# Mutating a minibinder against a thioredoxin domain-containing protein

The target was a thioredoxin domain-containing protein.

Target sequence: MSRVVSIKVVYAKWCPHCNPLTLEAMKKASSELGAKLELYDIDNPEQVKVADRLVEKYGEWSEDYVIPQVFFEYDDGKVEHVLTGQRTGVSATRQKIEELLKSEKYAKLKSAVQR

Starting binder sequence: QEARVFIIRVPLREGGREERYSAALEENEDGSVTVILSERLKEVLRRRPKAAKRVRRQIKQRVLARLEASGEEISESLREYLERVLQ

Here is the predicted structure of the unmutated complex.
């Protein structure tokens, strides 16, 4: 099983689905996986260029794409889209985060770090 | 009714360059509607208050386009907000 080397989060500071909800969860995931946490603020002119490329290449792209979007980068260079915020409400986004962090896949990624 | 959030990226020309500025429209569980403007967008509107009408039209149009594309319903309070506050 490949190791996660970075967690990439596309976000905005004013978005209640992002801050604090997703950011705190991904800080925890970064610690648990030993992965670098990379934050890309869509309101930062330089960072948004990276955010747009990440979402376009790996994520759920549209001209008005939903945030947050989260990606795991693995040590073999692959990038996996693992989370998109839910337009239907912050509680729905919380549920998606919980599903990710409680998944068997995530548990295996955590175990790989301890080995 | 569940809360819904619409992310909008408004294109505006600044110094001969088109930049995109972020905003959100949040429809809360109680039916109230809130617009959140990014700090960059607020700064532009402070300098160019006449752009506010264009920004409001862009937010309205993009929310309506998203609802039409998804087939989601327009609540009465959202419709009233889009037609009366964001015109």

No experimental measurements were involved: all structures and binding effects were computational predictions.

## Step 1. Alanine 3 to glycine

Binder Ala3, in the first strand, made a backbone-to-backbone hydrogen bond with target Gly89. With glycine in its place, the binder was predicted to bind less strongly. The variant could not be placed reliably on the target. Glycine can form the same bond, so the cost may have come from a more flexible strand. The starting design remained the parent sequence, which changed only when a variant improved on it.

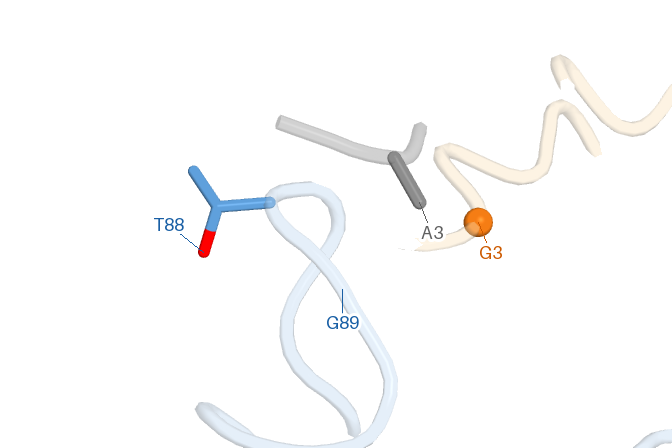
Binder alanine 3 to glycine near target Thr88 and Gly89, with the old side chain in gray, the new one in orange and target residues in blue. Only one of the repeated predictions is pictured each time, with dashes for its possible hydrogen bonds; the text follows the consensus of the predictions, so the two can differ.

## Step 2. Isoleucine 7 to glutamate

Binder Ile7, further along the strand, rested against target Trp14 and Ile67. Compared with the parent sequence, the glutamate mutant was predicted to be far worse, and it was discarded. No dependable binding geometry emerged. A carboxylate among these nonpolar side chains would probably have shed water without finding a compensating partner.

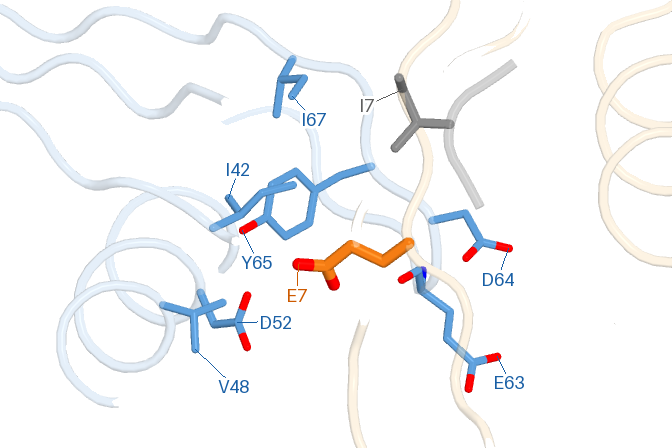
Binder isoleucine 7 to glutamate, superimposed on the parent's pose, near target Ile42, Tyr65 and Ile67.

## Step 3. Isoleucine 8 to tyrosine

Binder Ile8 only grazed target Asp64. Under the mutation to tyrosine, the interface was predicted to weaken, so isoleucine stayed. The modelled complex was uncertain, and the faint original contact did not explain the loss. Isoleucine, whose branched side chain suits strands, may have supported the binder's own structure.

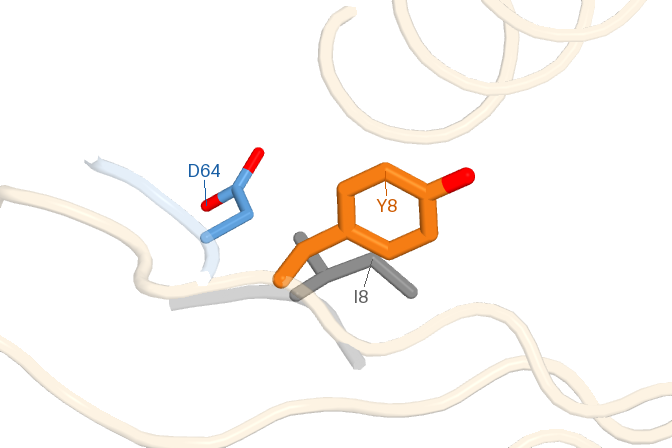
Binder isoleucine 8 to tyrosine beside target Asp64.

## Step 4. Serine 38 to tyrosine

Binder Ser38 lay in a loop against target Trp14. In the tyrosine variant, predicted recognition of the target was much poorer, and serine was retained. No trustworthy arrangement of the chains was found. A site that accommodated serine may have lacked room for an aromatic ring.

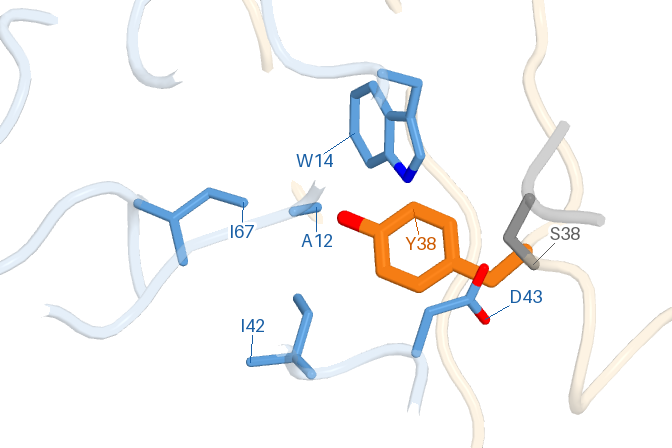
Binder serine 38 to tyrosine near target Trp14, Ile42 and Asp43.

## Step 5. Valine 5 to glutamate, isoleucine 7 to glutamate and isoleucine 36 to valine

Binder Val5 touched target His17 and shared a backbone hydrogen bond with target Arg87. Binder Ile7 met target Trp14 and Ile67, while Ile36, in the binder's third strand, met the same tryptophan. With all three mutations, binding was expected to be far weaker, and none was kept. The new contacts could not be established. Glutamate at position 7 had been very costly alone and could have accounted for this result.

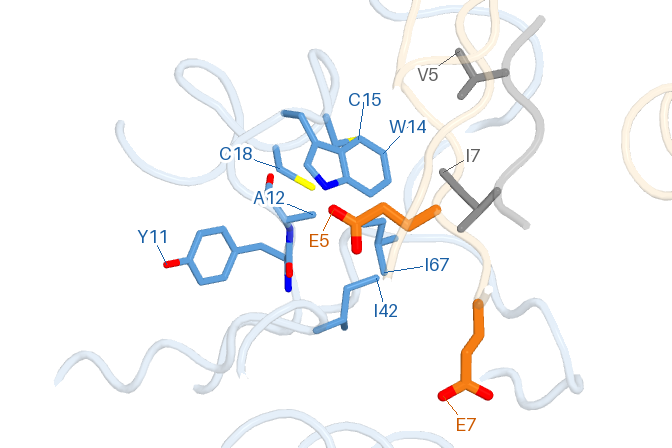
Binder valine 5 and isoleucine 7 to glutamate, overlaid on the parent's pose, near target Trp14, Cys15 and Ile67.

## Step 6. Glutamate 26 to arginine, arginine 40 to valine and arginine 62 to glutamate

Binder Glu26, in the second strand, brushed target Pro16. From the binder's helices, Arg40 leaned on target Asp43 and Pro45, and Arg62 formed salt bridges with target Glu63 and Asp64. Against the parent sequence, the combination was computed to be far worse and was dropped. Its placement was unreliable. Repulsion between binder Glu62 and the target's acidic loop was a plausible cause, although that mutation was not isolated.

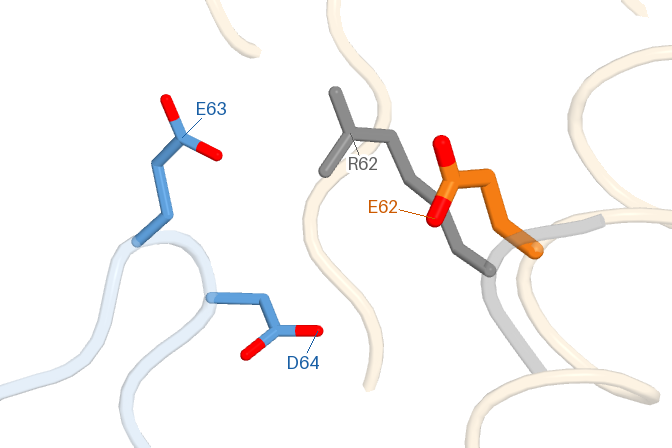
Binder arginine 62 to glutamate beside target Glu63 and Asp64.

## Step 7. Asparagine 28 to tyrosine

Binder Asn28, in the second strand, had no persistent contact with the target. Under the mutation to tyrosine, the predicted interface became stronger, and this variant became the parent sequence. The ring only skimmed target Pro16, but elsewhere binder Glu2 gained a hydrogen bond to the backbone of target Val90, the backbone of binder Ala3 bonded to target His17, and binder Arg4 settled against target Arg87. The benefit may therefore have been indirect, through better seating of the start of the chain.

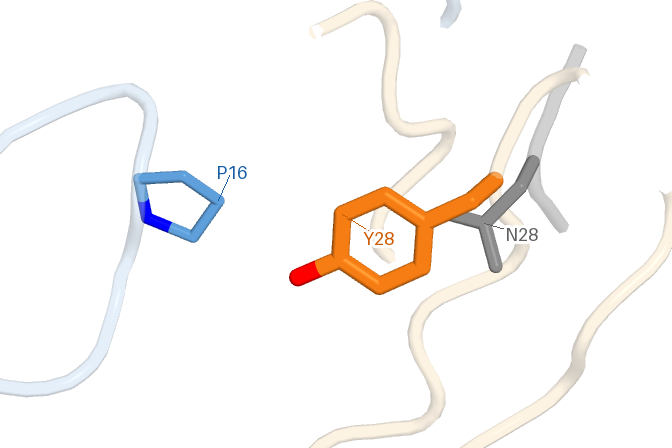
Binder asparagine 28 to tyrosine beside target Pro16.

## Step 8. Isoleucine 8 to histidine

Binder Ile8 still made only glancing contact with target Asp64. In the histidine variant, modelled recognition was much poorer, and the parent sequence stood. Histidine touched that aspartate just as lightly. Binder Arg62 lost its packing there, while binder Arg66 gained a salt bridge to it and binder Ile7 reached target Val66. These shifts did not explain so large a loss, which again suggested a structural role for isoleucine.

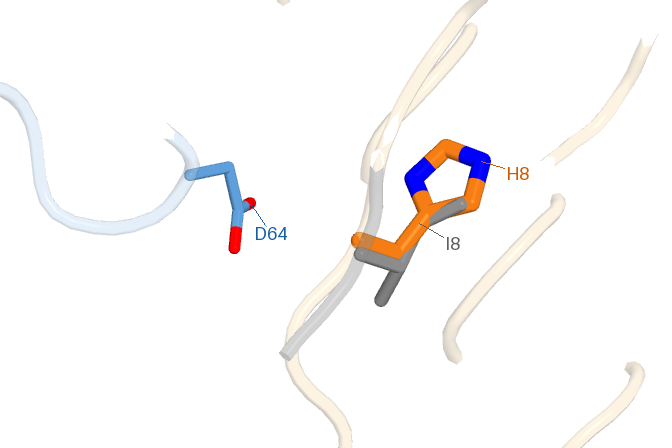
Binder isoleucine 8 to histidine beside target Asp64.

## Step 9. Tyrosine 28 to arginine, isoleucine 36 to valine and arginine 62 to lysine

Binder Tyr28 grazed target Pro16, binder Ile36 lay against target Trp14, and binder Arg62 paired with target Glu63 and Asp64. So mutated, the binder was predicted to bind less strongly and was set aside. Arginine at position 28 found no lasting partner, valine still met the tryptophan, and lysine bridged only to the aspartate. Binder Arg20 gained a salt bridge to target Asp52, but the first strand lost packing on target His17 and Arg87. Removing the helpful tyrosine may have contributed, though the effects could not be separated.

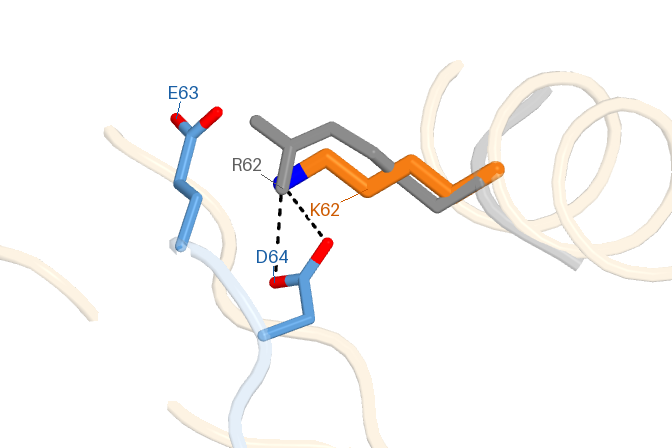
Binder arginine 62 to lysine beside target Glu63 and Asp64.

## Step 10. Valine 5 to methionine, isoleucine 7 to valine and glutamate 26 to phenylalanine

Binder Val5 now contacted target Pro16 and His17, binder Ile7 met target Trp14 and Ile67, and binder Glu26 brushed target Trp14, Cys15 and Pro16. Relative to the parent sequence, the variant was predicted to be better, and all three mutations were carried forward.

Methionine lay against target Cys15 and His17 and preserved the backbone bond to target Arg87. Phenylalanine rested on target Pro16, while the smaller valine made only light contacts. Binder Ser22 gained a hydrogen bond to target Trp14, although binder Ala3 lost its bond to target His17. Fuller nonpolar coverage of this target loop was a likely reason, but no single mutation could be credited.

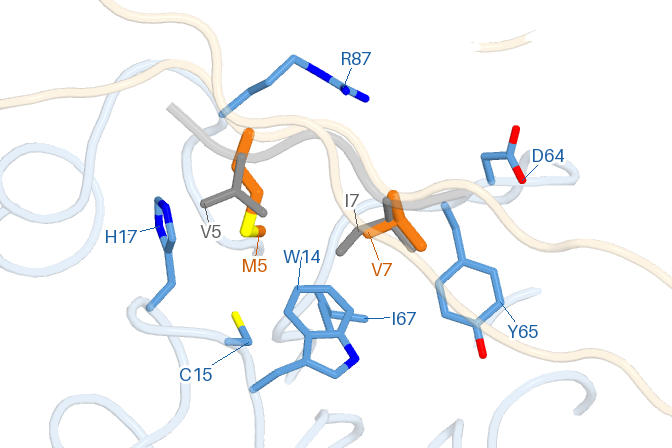
Binder valine 5 to methionine and isoleucine 7 to valine near target Trp14, Cys15, His17, Ile67 and Arg87.

## Step 11. Glutamate 2 to methionine, arginine 4 to aspartate and arginine 9 to histidine

Binder Glu2 bonded to the backbone of target Val90, and binder Arg4 skimmed target Arg87 and Thr88. Binder Arg9 formed a salt bridge with target Asp52, hydrogen-bonded to target Glu63 and Asp64, and touched target Tyr65. Under these mutations, the interface was predicted to become far weaker, and they were discarded. No reliable complex emerged. Removing polar side-chain contacts at both ends of the first strand may have loosened it.

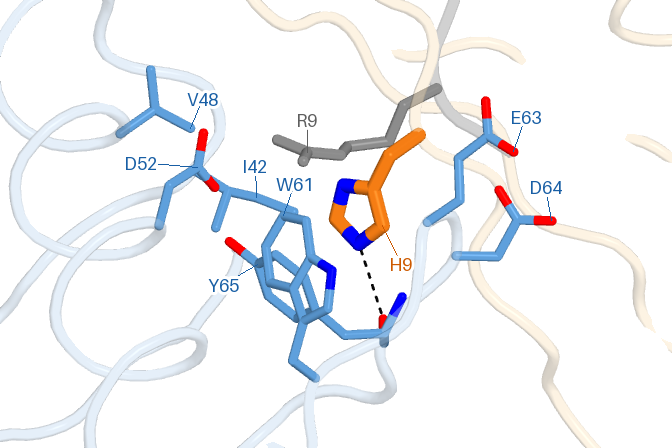
Binder arginine 9 to histidine near target Asp52, Glu63, Asp64 and Tyr65.

## Step 12. Phenylalanine 6 to leucine

Binder Phe6, in the first strand, lay against target Arg87. In the leucine variant, computed recognition was much poorer, so phenylalanine stayed. Leucine scarcely reached the arginine, and hydrogen bonds were lost from binder Arg9 to target Glu63 and from binder Ser22 to target Trp14. A flat aromatic face suits arginine through stacking and cation–π attraction, which leucine probably could not replace.

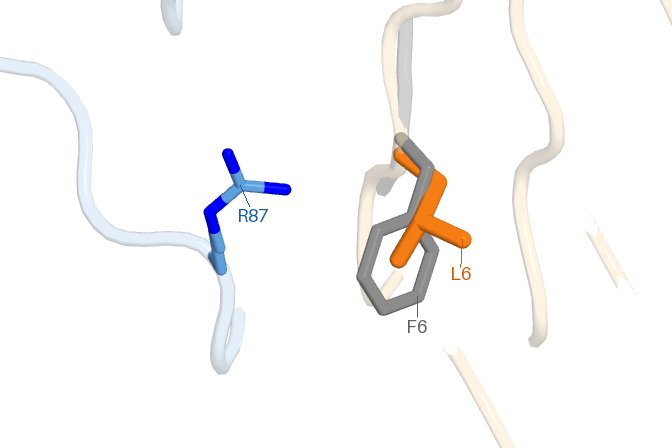
Binder phenylalanine 6 to leucine beside target Arg87.

## Step 13. Alanine 23 to lysine

Binder Ala23, in the second strand, made marginal contact with target Trp14. With lysine there, the binder was expected to bind far less strongly, and the mutation was dropped. Its binding geometry was unresolved. A long, charged side chain may have disturbed the strand that presented binder Ser22 and Ala24 to the tryptophan.

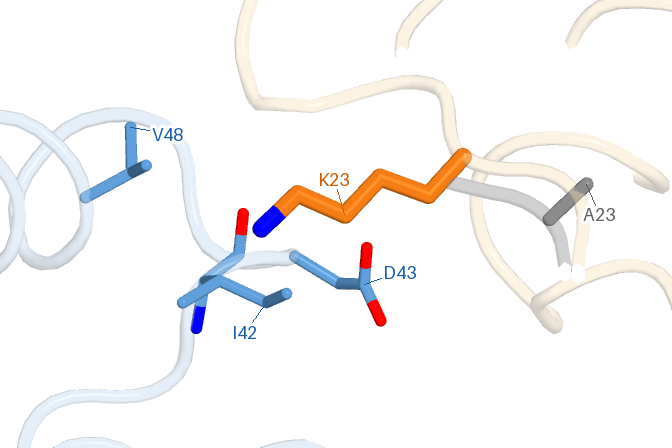
Binder alanine 23 to lysine, superimposed on the parent's pose, near target Ile42, Asp43 and Val48.

## Step 14. Proline 11 to arginine

Binder Pro11, late in the first strand, had no consistent partner on the target. Against the parent sequence, the arginine mutant was predicted to be better, and it was adopted. The arginine formed a salt bridge with target Glu63, whose backbone lost its bond to binder Arg9. Binder Arg20 also paired with target Asp52, and binder Val7 and Ser22 settled against target Trp14. Charge complementarity probably helped, as might the removal of proline from a strand.

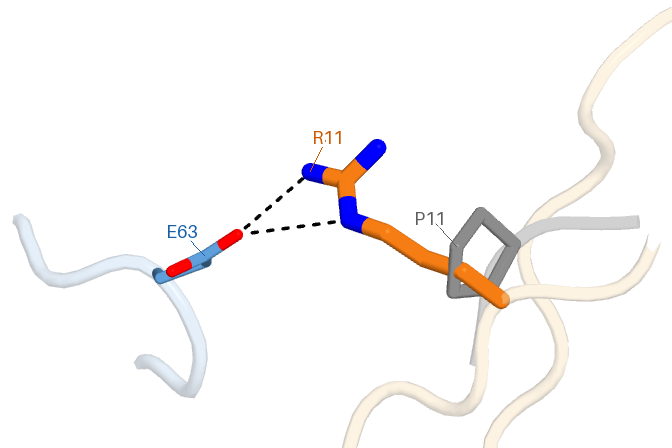
Binder proline 11 to arginine beside target Glu63.

## Step 15. Isoleucine 8 to lysine

Binder Ile8 remained at the fringe of target Asp64. Under the mutation to lysine, the modelled interface became far weaker, and isoleucine was retained. Lysine did form a salt bridge with the aspartate, while binder Ser22 lost its packing on target Trp14. Since tyrosine and histidine had also fared poorly, a branched, nonpolar residue here seemed to matter more than an added ion pair.

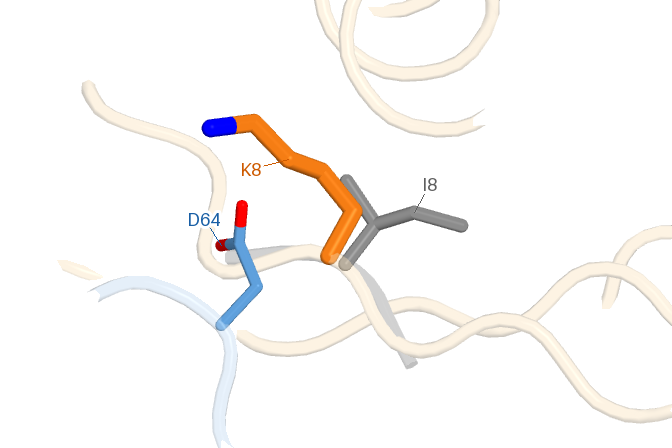
Binder isoleucine 8 to lysine beside target Asp64.

## Step 16. Arginine 9 to phenylalanine, arginine 66 to threonine and tyrosine 81 to phenylalanine

Binder Arg9 paired with target Asp52 and bonded through its backbone to target Asp64. Binder Arg66, in the second helix, bonded to that aspartate's backbone and lay against the like-charged target Arg87. Binder Tyr81, in the third helix, made no lasting target contact. In the triple variant, predicted recognition was about unchanged, so the parent sequence was kept.

Binder Phe9 preserved the backbone bond and nestled among target Ile42, Glu63, Asp64 and Tyr65. Threonine hardly reached the target, binder Phe81 stayed clear, and binder Arg11 lost its salt bridge. New packing and reduced repulsion may have offset the lost polar contacts.

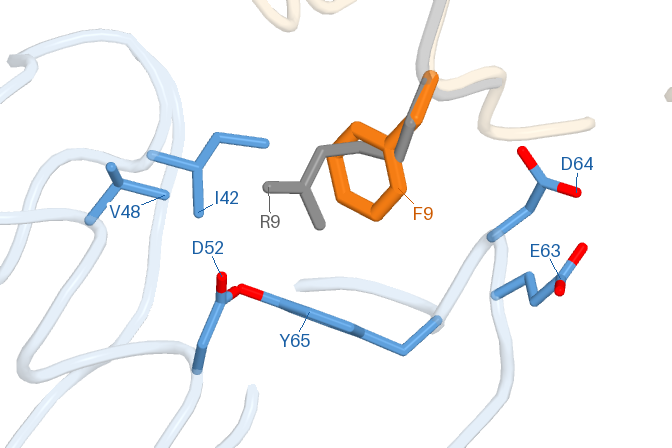
Binder arginine 9 to phenylalanine among target Ile42, Asp52, Glu63, Asp64 and Tyr65.

## Step 17. Arginine 4 to glycine

Binder Arg4 lightly touched target Arg87 and Thr88. With glycine substituted, the binder was predicted to bind less strongly, and arginine stayed. The light contacts persisted and binder Arg9 reached target Tyr65, but binder Met5 lost a backbone hydrogen bond to target Arg87. Binder Val7 and Ser22 also lost packing on target Trp14 and Ile42, respectively. As at position 3, glycine may have made the strand too flexible.

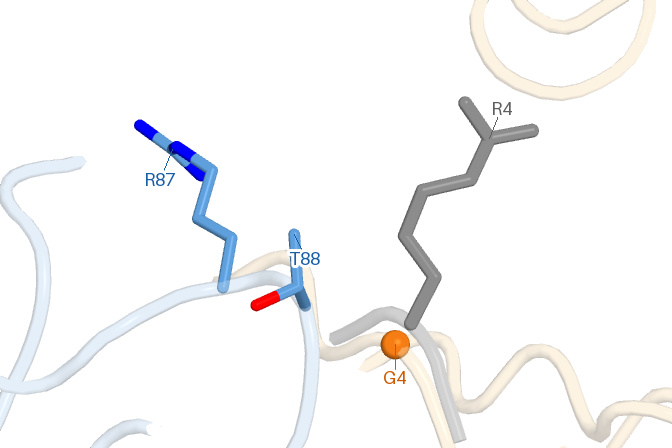
Binder arginine 4 to glycine beside target Arg87 and Thr88.

## Step 18. Glutamate 2 to aspartate, arginine 4 to tyrosine and serine 38 to asparagine

Binder Glu2 touched target Gly89 and hydrogen-bonded to target Val90 and Ser91. Binder Arg4 grazed target Arg87 and Thr88, and binder Ser38 rested on target Asp43. Compared with the parent sequence, the variant was computed to be far worse and was not adopted.

Aspartate kept the glutamate's contacts, tyrosine packed more closely than the arginine had, and asparagine added a hydrogen bond to target Asp43. These local contacts did not explain the result. Further away, binder Arg66 lost its bond to target Asp64 and binder Glu72 its salt bridge with target Arg87, suggesting an unfavorable shift of the binder.

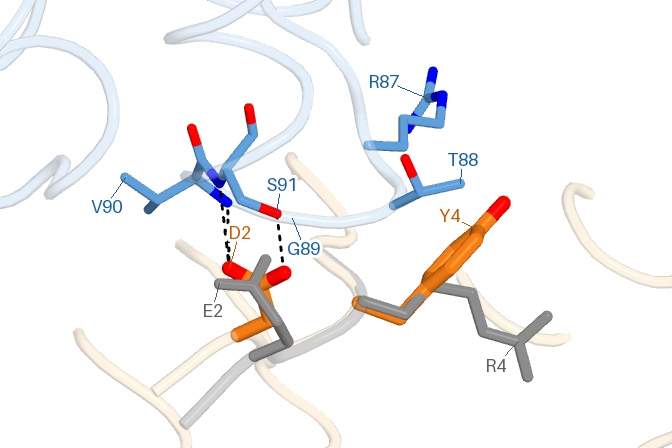
Binder glutamate 2 to aspartate and arginine 4 to tyrosine alongside target Arg87 through Ser91.

## The final design

The best sequence was the one obtained in step 14: QEARMFVIRVRLREGGREERYSAALFEYEDGSVTVILSERLKEVLRRRPKAAKRVRRQIKQRVLARLEASGEEISESLREYLERVLQ

It carried valine 5 to methionine, isoleucine 7 to valine, proline 11 to arginine, glutamate 26 to phenylalanine and asparagine 28 to tyrosine. It was predicted to bind far better than the starting design, and its interface was modelled with confidence.

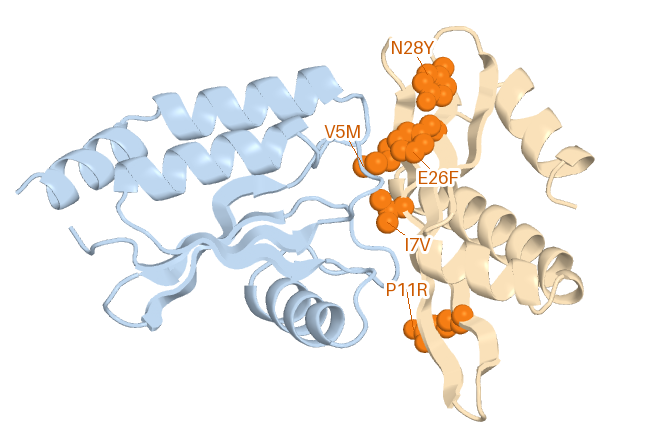
The final complex, with the target in pale blue, the binder in pale orange and the side chains that differ from the start as orange spheres.

## What the predictions favored

Around target Trp14 to His17, the predictions favored a largely nonpolar surface, supplied by binder Met5, Val7, Ala24, Phe26 and Ile36, with Tyr28 at its edge. Small polar residues, binder Ser22 and Ser38, fitted beside target Asp43. Target Arg87 was met by the backbone of binder Met5, the aromatic ring of binder Phe6 and the carboxylate of binder Glu72, while binder Glu2 bonded to target Val90 and Ser91.

The acidic target residues Asp52, Glu63 and Asp64 were matched by arginines at binder positions 9, 11, 20, 62 and 66, although phenylalanine at 9 and threonine at 66 were tolerated within one combined variant.

The predictions disfavored glycine at binder positions 3 and 4, leucine in place of the ring at 6, negative charge at 7, lysine at 23 and a bulky ring at 38. They also disfavored every replacement tried for binder Ile8, even one that added a salt bridge. New contacts appeared to help only when the strands presenting them stayed well supported.